Target, DNA polymerase III subunit chi from Cysteiniphilum: MNIDFFILPTQDDEQFYQFVSTQVKSYYEAGKTVVIYAEDLSCKELDARLWFNGKDDFLPHAYMAEVSPDYAKLPVVLVSEAASLKGINKDILIDLTLSDMPASNELKHLVKIVDQEPLRLQASRRYYKALQQQGFTINVHKI

Starting antibody Fv: VH: QVQLVQSGAEVKKPGASVKVSCKAFGYTDISYYIHWVRQAPGQGLEWVGWINIKNGNTNYAQKFQGRVTMTRDTSISTAYMELSRLRSDDTAVYYCARDDMGVGILDIWGQGTMVTVSS VL: DIQMTQSPSSVSASVGDRVTIACRASESIGSSLNWYQQRPGKAPQLLIYAAYILQSGVPSRFSGSGSGTDFTLTINSLQPEDFATYYCQQGKSYPTTFGGGTKLEIK

Here is the predicted structure of the unmutated complex.
């Protein structure tokens, strides 16, 4: 399992979600499929941003809480419950939750976006240490 | 848990160099930063720089540019700081400290290495 | 470089007292402020990061507040082990910089 932590110097939500949207587009343009795991409000915010993000190109995506299960085949999906990750086979998981997602060999690529907002930073430090104690290698990218 | 253990005290003459080591115990991942921070007797804390253990990239305070070199040996989990052309105002305790995501939070410190520069 | 100014430089207090230490940054650092305790002859230890988040294992009598340029460390009901020197540090930009320290002494 590949683990990437992206470390942003900012702490406001606008720049946080803008970076996430940019990363999702980059993965999509590289031919990768993505699942975003986040709380309901974050999923709704990102869903809107992915619809209206500034270029002529659509990014095919769906927030799975709001559509039929058939939409799971789209290259980018958003989920707000851990149970919804079962049966979703994507190349990359972007975890935006403040929870410690259990690491497993079923995950191909885990991405964590970290910034300086105190609660996101606290949760990210805890998760980093938990993954490290389990023997995972974490790639850290300072932005 | 992670522990940082530093090399012993050093006494040097002006113009010499010193190399301090910092060995990490309890790490299974090399993706972290080691900072070096010094403290002159009776004085506050002064940042010297950091090294990224994974890739060897460094960042030095401007005051030390050209006199400090930070290196690492990942096979023995050890970081090094070498300070050259020593002068009496380099007399200080030199600490290494961990910053595991490069966010500037120094959560584990070595015990310190006293470097004394006297003629 | 971002300068960090601590006040007071020293304070005398008694066990059970409440003490407040101030730290000011020369420009906004958001919440990227950390606090360290240094007992005599020992290495510094992290107390608080991100302005107000307690490091694991730090007693709840320690608290931090502030954002932007003005920050405060508060110790409620001082204990004998709290007599030490306290440093703030900005983690926003390099070079990372420390305040001059506040020595807390027994009265």
């Amino acid at each position: 399992m590949n683990i990437d932590f992206f470390i942003l110097p900012t702490q406001d939500d606008e720049q946080f979600y803008q970076f996430v949207s940019t990363q999702v587009k980059s993965y999509y343009e590289a031919g990768k499929t993505v699942v975003i795991y986040a709380e309901d409000l974050s999923c709704k915010e990102l869903d809107a941003r992915l619809w209206f993000n500034g270029k002529d190109d659509f990014l095919p995506h769906a927030y799975m809480a709001e559509v039929s299960p058939d939409y799971a085949k789209l290259p980018v999906v958003l989920v707000s419950e851990a149970a919804s990750l079962k049966g979703i086979n994507k190349d990359i998981l972007i975890d935006l939750t403040l929870s410690d997602m259990p690491a497993s060999n079923e995950l191909k690529h885990l991405v964590k976006i970290v910034d300086q907002e105190p609660l996101r930073l606290q949760a990210s430090r805890r998760y980093y240490k938990a993954l490290q104690q389990q023997g995972f290698t974490i790639n850290v990218h300072k932005i | 848990q992670v522990q940082l253990v530093q090399s012993g005290a050093e006494v040097k003459k002006p113009g010499a160099s010193v190399k301090v080591s910092c060995k990490a115990f309890g790490y299974t991942d090399i993706s972290y930063y080691i900072h070096w921070v010094r403290q002159a007797p009776g004085q506050g804390l002064e940042w010297v720089g950091w090294i990224n253990i994974k890739n060897g990239n460094t960042n030095y305070a401007q005051k030390f540019q050209g006199r400090v070199t930070m290196t690492r040996d990942t096979s023995i989990s050890t970081a090094y700081m070498e300070l050259s052309r020593l002068r009496s105002d380099d007399t200080a305790v030199y600490y290494c400290a961990r910053d595991d995501m490069g966010v500037g939070i120094l959560d584990i410190w070595g015990q310190g290495t006293m470097v004394t520069v006297s003629s | 470089d971002i300068q960090m100014t601590q006040s007071p430089s020293s304070v005398s207090a008694s066990v059970g007292d409440r003490v407040t230490i101030a730290c000011r940054a020369s420009e906004s650092i958001g919440s990227s402020l950390n606090w360290y305790q240094q007992r005599p002859g020992k290495a510094p230890q992290l107390l608080i990061y991100a302005a107000y988040i307690l490091q694991s294992g730090v007693p709840s009598r320690f608290s931090g507040s502030g954002s932007g340029t003005d920050f405060t460390l508060t110790i409620n009901s001082l204990q004998p082990e709290d007599f030490a020197t306290y440093y703030c540090q900005q983690g926003k930009s390099y070079p990372t910089t420390f305040g001059g320290g506040t020595k807390l002494e027994i009265k």

H: and L: mark heavy- and light-chain residues, numbered sequentially along each chain. Target residues have no prefix. The site spans a helical face from P118 to Q132, neighbouring strands carrying F5, I7, V114, V140 and K142, and loop residues Q11 and I138. All structures and binding changes here come from computation, not laboratory measurement. Each mutant is made from, and compared with, the best design so far.

Problem: Does L:Y49H make this binder stickier to the target?

Solution: No, it is predicted to be far less sticky. This framework tyrosine rests against Q122 and R125. The mutant cannot be placed reliably, but the smaller, more polar histidine may cover them poorly.

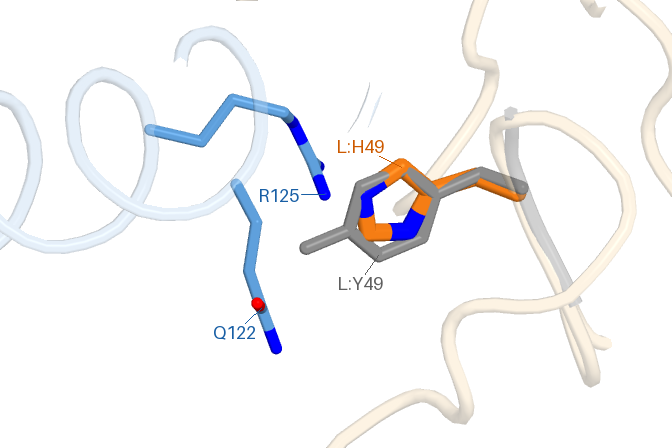
L:Y49H beside Q122 and R125, with the old side chain gray, the new orange and target residues blue. Each close-up shows one of several predicted models, with close polar atoms joined by dashes; only those that persist from model to model count as bonds in the text.

Problem: If we make H:D29V, H:M101S and L:Y52F, do we lose affinity?

Solution: Yes, predicted affinity falls sharply. Beforehand, H:D29 grazes the target, L:Y52 meets P118, and H:M101 in CDR-H3 nestles among F5, I7, S124, R125 and Y128. No dependable pose emerges. Serine probably cannot fill methionine's largely hydrophobic niche, though no mutation is isolated.

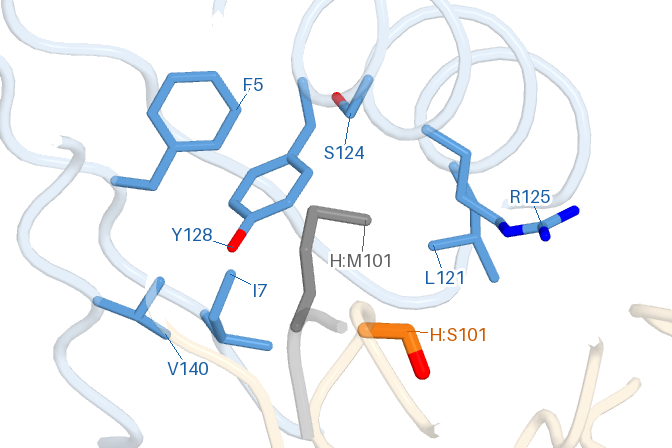
H:M101S overlaid on the earlier pose, near F5, I7, R125 and Y128.

Problem: Say whether combining H:Y27R, H:D29K and H:D107Y hurts or helps binding.

Solution: It hurts predicted binding badly, leaving the pose uncertain. H:Y27 and H:D29 in CDR-H1 make little contact, but H:D107 in CDR-H3 forms salt bridges with R125 and K129. Removing acids and adding bases plausibly clashes with this positive helix.

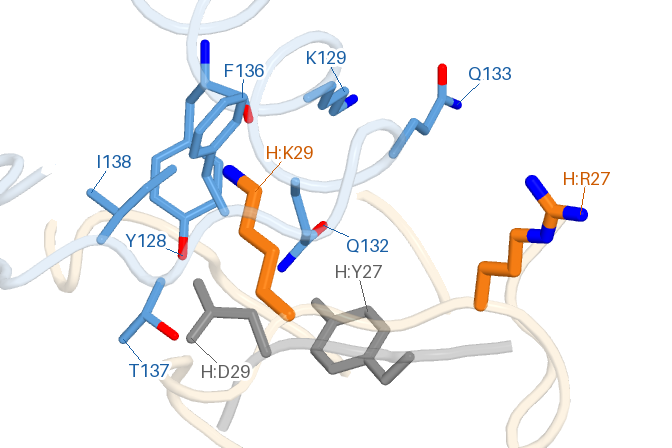
H:D29K and H:Y27R overlaid on the earlier pose, near Y128, K129 and Q132.

Problem: For L:I53F, indicate the direction of any change in binding.

Solution: Steeply downward, by prediction. The CDR-L2 isoleucine lies against P118 and Q122, whereas phenylalanine meets P69 and G87 in a different binding pose. The ring may be too bulky for the original site.

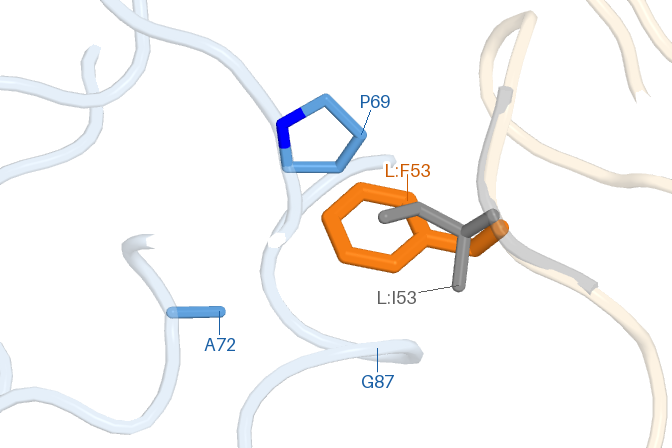
L:I53F near P69, A72 and G87, with the earlier binder overlaid on the mutant's pose.

Problem: Does H:K54G make the binder stickier?

Solution: No, it is modelled as far less sticky, with no reliable placement. The CDR-H2 lysine hydrogen-bonds to N139. Glycine has no side chain to donate that bond and may also loosen the loop.

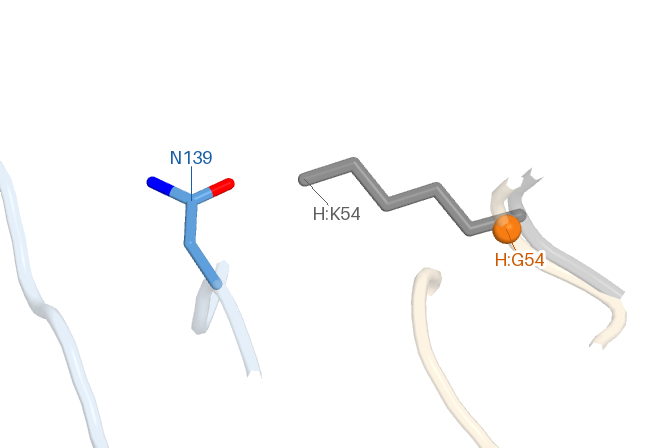
H:K54G overlaid on the earlier pose, beside N139.

Problem: If we make H:T28N, H:S31N and L:Y94K, do we lose affinity?

Solution: No, we gain predicted affinity, and all three carry forward. In CDR-H1, H:N31 keeps serine's hydrogen bond to the I138 backbone, drops the backbone bond to Y128 and reaches V140. H:K54 and H:M101 also engage V140. Meanwhile H:N28 gives up a bond to the Q132 backbone, and L:K94 one to K142. Closer engagement of the strand may outweigh the losses, but no single mutation can be credited.

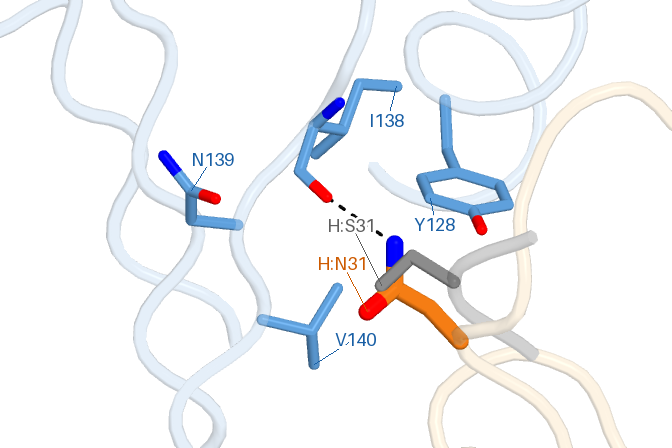
H:S31N beside Y128, I138, N139 and V140.

Problem: Say whether combining H:N31Y, H:M101L and H:D107E hurts or helps.

Solution: It hurts computed binding. H:E107 preserves both salt bridges. H:Y31 lies along T137 to N139 but loses the I138 backbone bond and V140, while branched H:L101 misses F5 and V140. A poorer fit against the strands may be responsible.

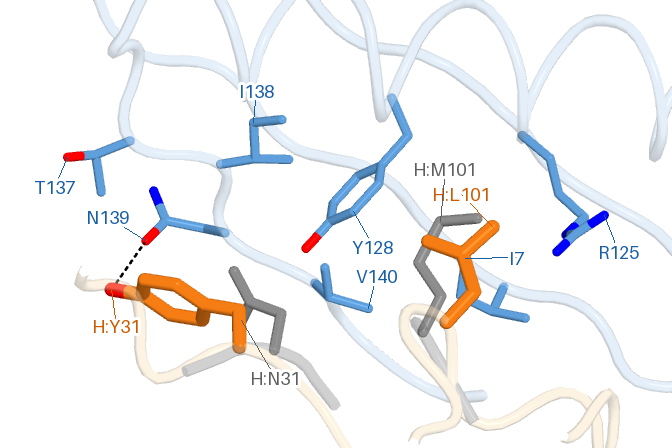
H:M101L and H:N31Y near I7, Y128, I138 and V140.

Problem: For L:K94D, which way does binding move, if at all?

Solution: Upward: predicted binding improves, and L:D94 is kept. Neither residue at this CDR-L3 position touches the target consistently. L:S31 gains a hydrogen bond to Q11, but the contacts offer no direct explanation.

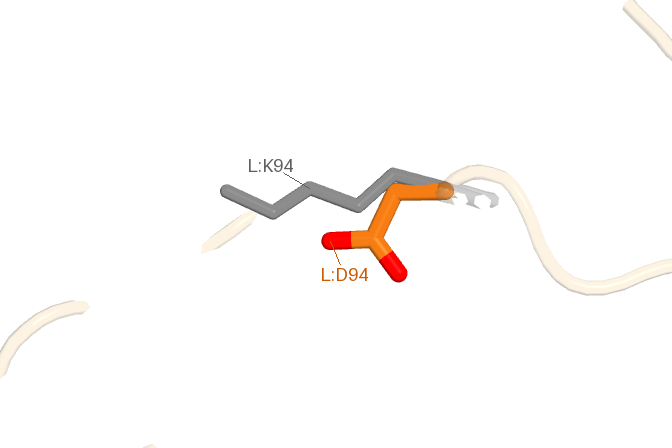
L:K94D, with no target residue close enough to draw.

Problem: Do H:N31Y and L:I53N make the binder stickier?

Solution: No, it is predicted to be far less sticky, and its pose is unresolved. Tyrosine may disrupt H:N31's bonds to Y128 and the I138 backbone, while polar asparagine may poorly replace L:I53 against P118 and Q122. Either could dominate.

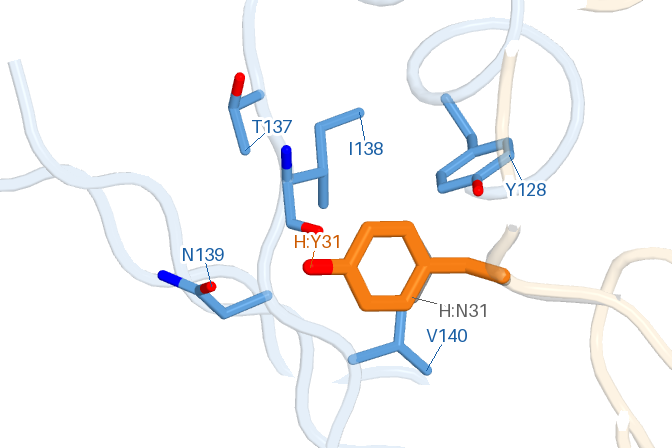
H:N31Y overlaid on the earlier pose, near Y128, I138 and V140.

Problem: If we make L:Y49N, do we lose affinity?

Solution: Yes, modelled affinity falls greatly. Where tyrosine covers Q122 and R125, asparagine only brushes R125, and L:Q55 loses its hydrogen bond to that arginine. A broad ring probably helps hold R125 in place.

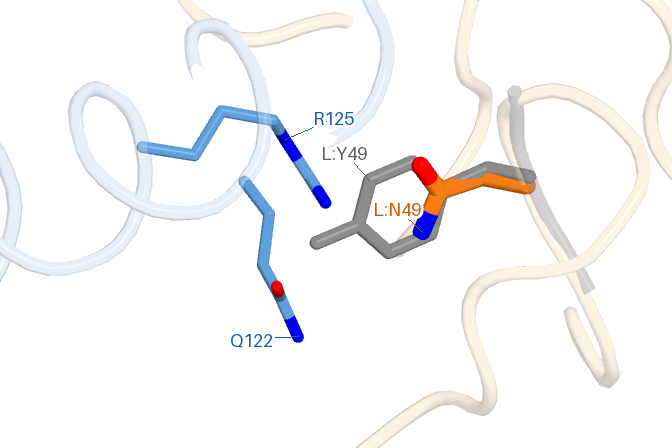
L:Y49N beside Q122 and R125.

Problem: Say whether H:N31S with L:G30D hurts or helps.

Solution: It hurts predicted binding. L:D30 in CDR-L1 settles against Q11, which glycine only skims. H:S31, however, loses asparagine's hold on Y128, I138 and V140, and H:M101 also leaves V140. The shorter serine is the likelier cause, although this pair cannot establish that.

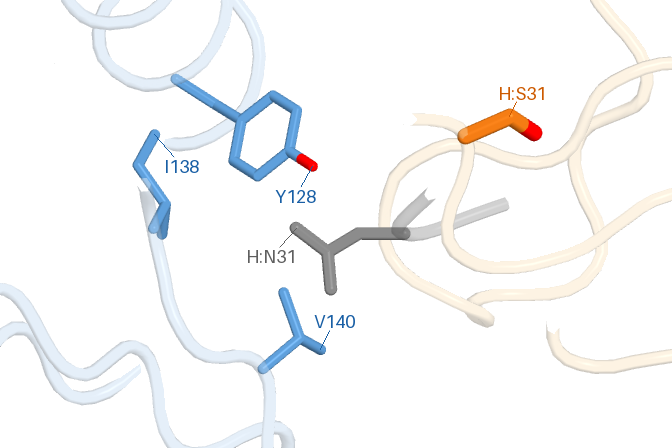
H:N31S beside Y128, I138 and V140.

Problem: For H:G102P with L:S31W, indicate the direction of any change.

Solution: Upward: computed binding improves, and both are kept. In CDR-L1, L:W31 trades serine's side-chain bond to Q11 for packing against it, retaining the backbone bond and the P118 contact. H:P102 loses glycine's backbone bond to K142. Elsewhere H:Y27 engages Q132, H:M101 exchanges V140 for V114, and H:I105 leaves R125. Tryptophan may bury more surface and proline may stiffen CDR-H3, but their shares are unknown.

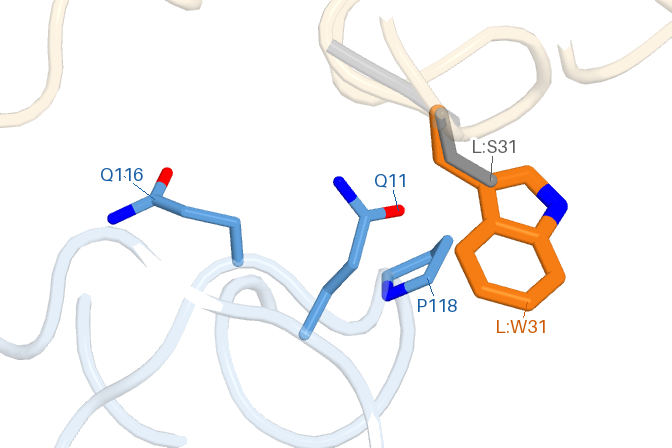
L:S31W beside Q11, Q116 and P118.

Problem: Does H:D100Y make the binder stickier?

Solution: No, it is predicted to be about equally sticky, so aspartate stays. H:D100 in CDR-H3 leans on Y128. Tyrosine adds packing with R125 and K129 and a bond to the R125 backbone. Lost hydrogen bonds from H:Y27 to Q132 and L:Q55 to R125 may cancel these gains.

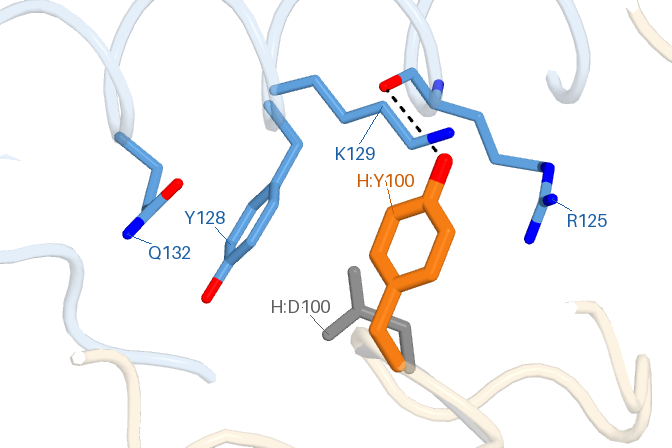
H:D100Y beside R125, Y128, K129 and Q132.

Problem: If we make L:G30D alone, do we lose affinity?

Solution: No, predicted affinity is about unchanged, and glycine stays. Aspartate packs against Q11 and hydrogen-bonds to it, but L:W31 loses its backbone bond there, apparently an even trade. This points to H:N31S in the earlier pair, though the background now differs.

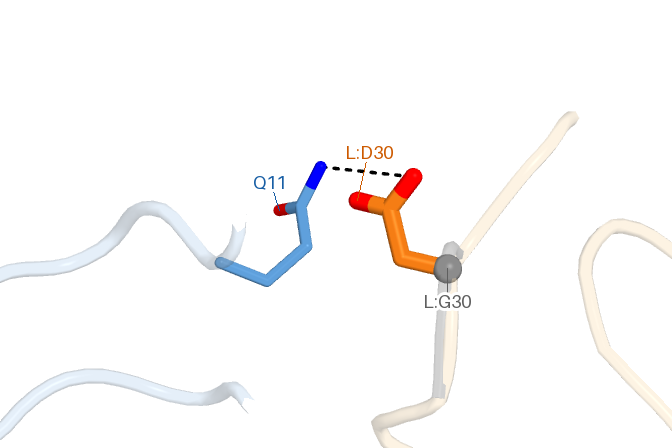
L:G30D beside Q11.

Problem: Say whether H:D29Y with L:Y49L hurts or helps.

Solution: It hurts modelled binding severely. H:D29 by now hydrogen-bonds to Y128 and Q132, whereas tyrosine makes no lasting contact. L:L49 retains R125 but loses L121 and Q122. Both losses may matter, and new contacts from H:N28 evidently do not compensate.

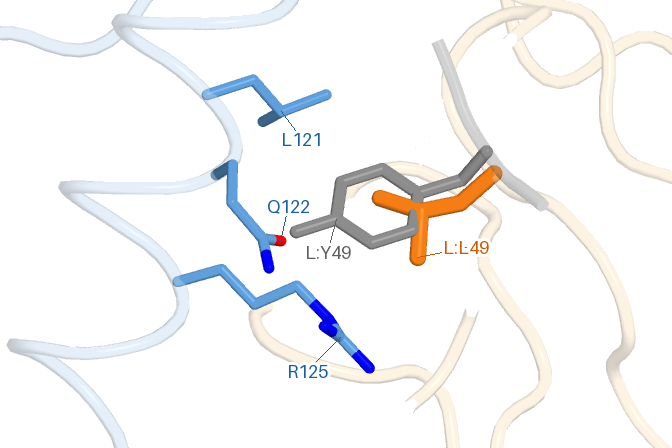
L:Y49L beside L121, Q122 and R125.

The best design overall carries H:T28N, H:S31N, H:G102P, L:S31W and L:Y94D. Its interface is confidently modelled, and it is predicted to bind far better than the start.

Its sequence: VH: QVQLVQSGAEVKKPGASVKVSCKAFGYNDINYYIHWVRQAPGQGLEWVGWINIKNGNTNYAQKFQGRVTMTRDTSISTAYMELSRLRSDDTAVYYCARDDMPVGILDIWGQGTMVTVSS VL: DIQMTQSPSSVSASVGDRVTIACRASESIGWSLNWYQQRPGKAPQLLIYAAYILQSGVPSRFSGSGSGTDFTLTINSLQPEDFATYYCQQGKSDPTTFGGGTKLEIK

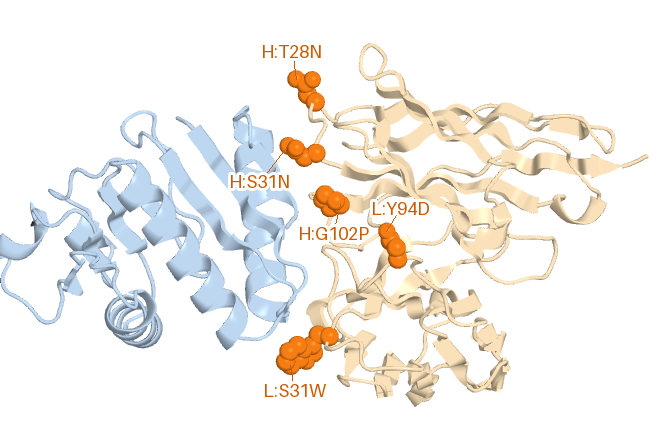
The final complex, with the target pale blue, the binder pale orange and side chains that differ from the start as orange spheres.

Along this target's helix, the predictions favor tyrosine at L:49 over L121, Q122 and R125, a compact hydrophobic side chain at L:53 against P118, and an acid at H:107 facing R125. Toward the strands, they favor flexible methionine at H:101 reaching F5, asparagine at H:31 bonding to Y128 and the I138 backbone, and a long hydrogen-bond donor at H:54. Aspartate suits H:29, beside Y128 and Q132. L:W31 over Q11 and P118 is favored together with H:P102, and aspartate outranks lysine at L:94 for unclear reasons.

The predictions most clearly disfavor shrinking L:Y49, placing phenylalanine at L:53 or removing the H:K54 side chain. With less certainty, because the mutations come in groups, they also disfavor replacing H:M101 or H:N31 and making the surface opposite R125 and K129 more positive. Added contacts bring little predicted benefit when they displace existing ones.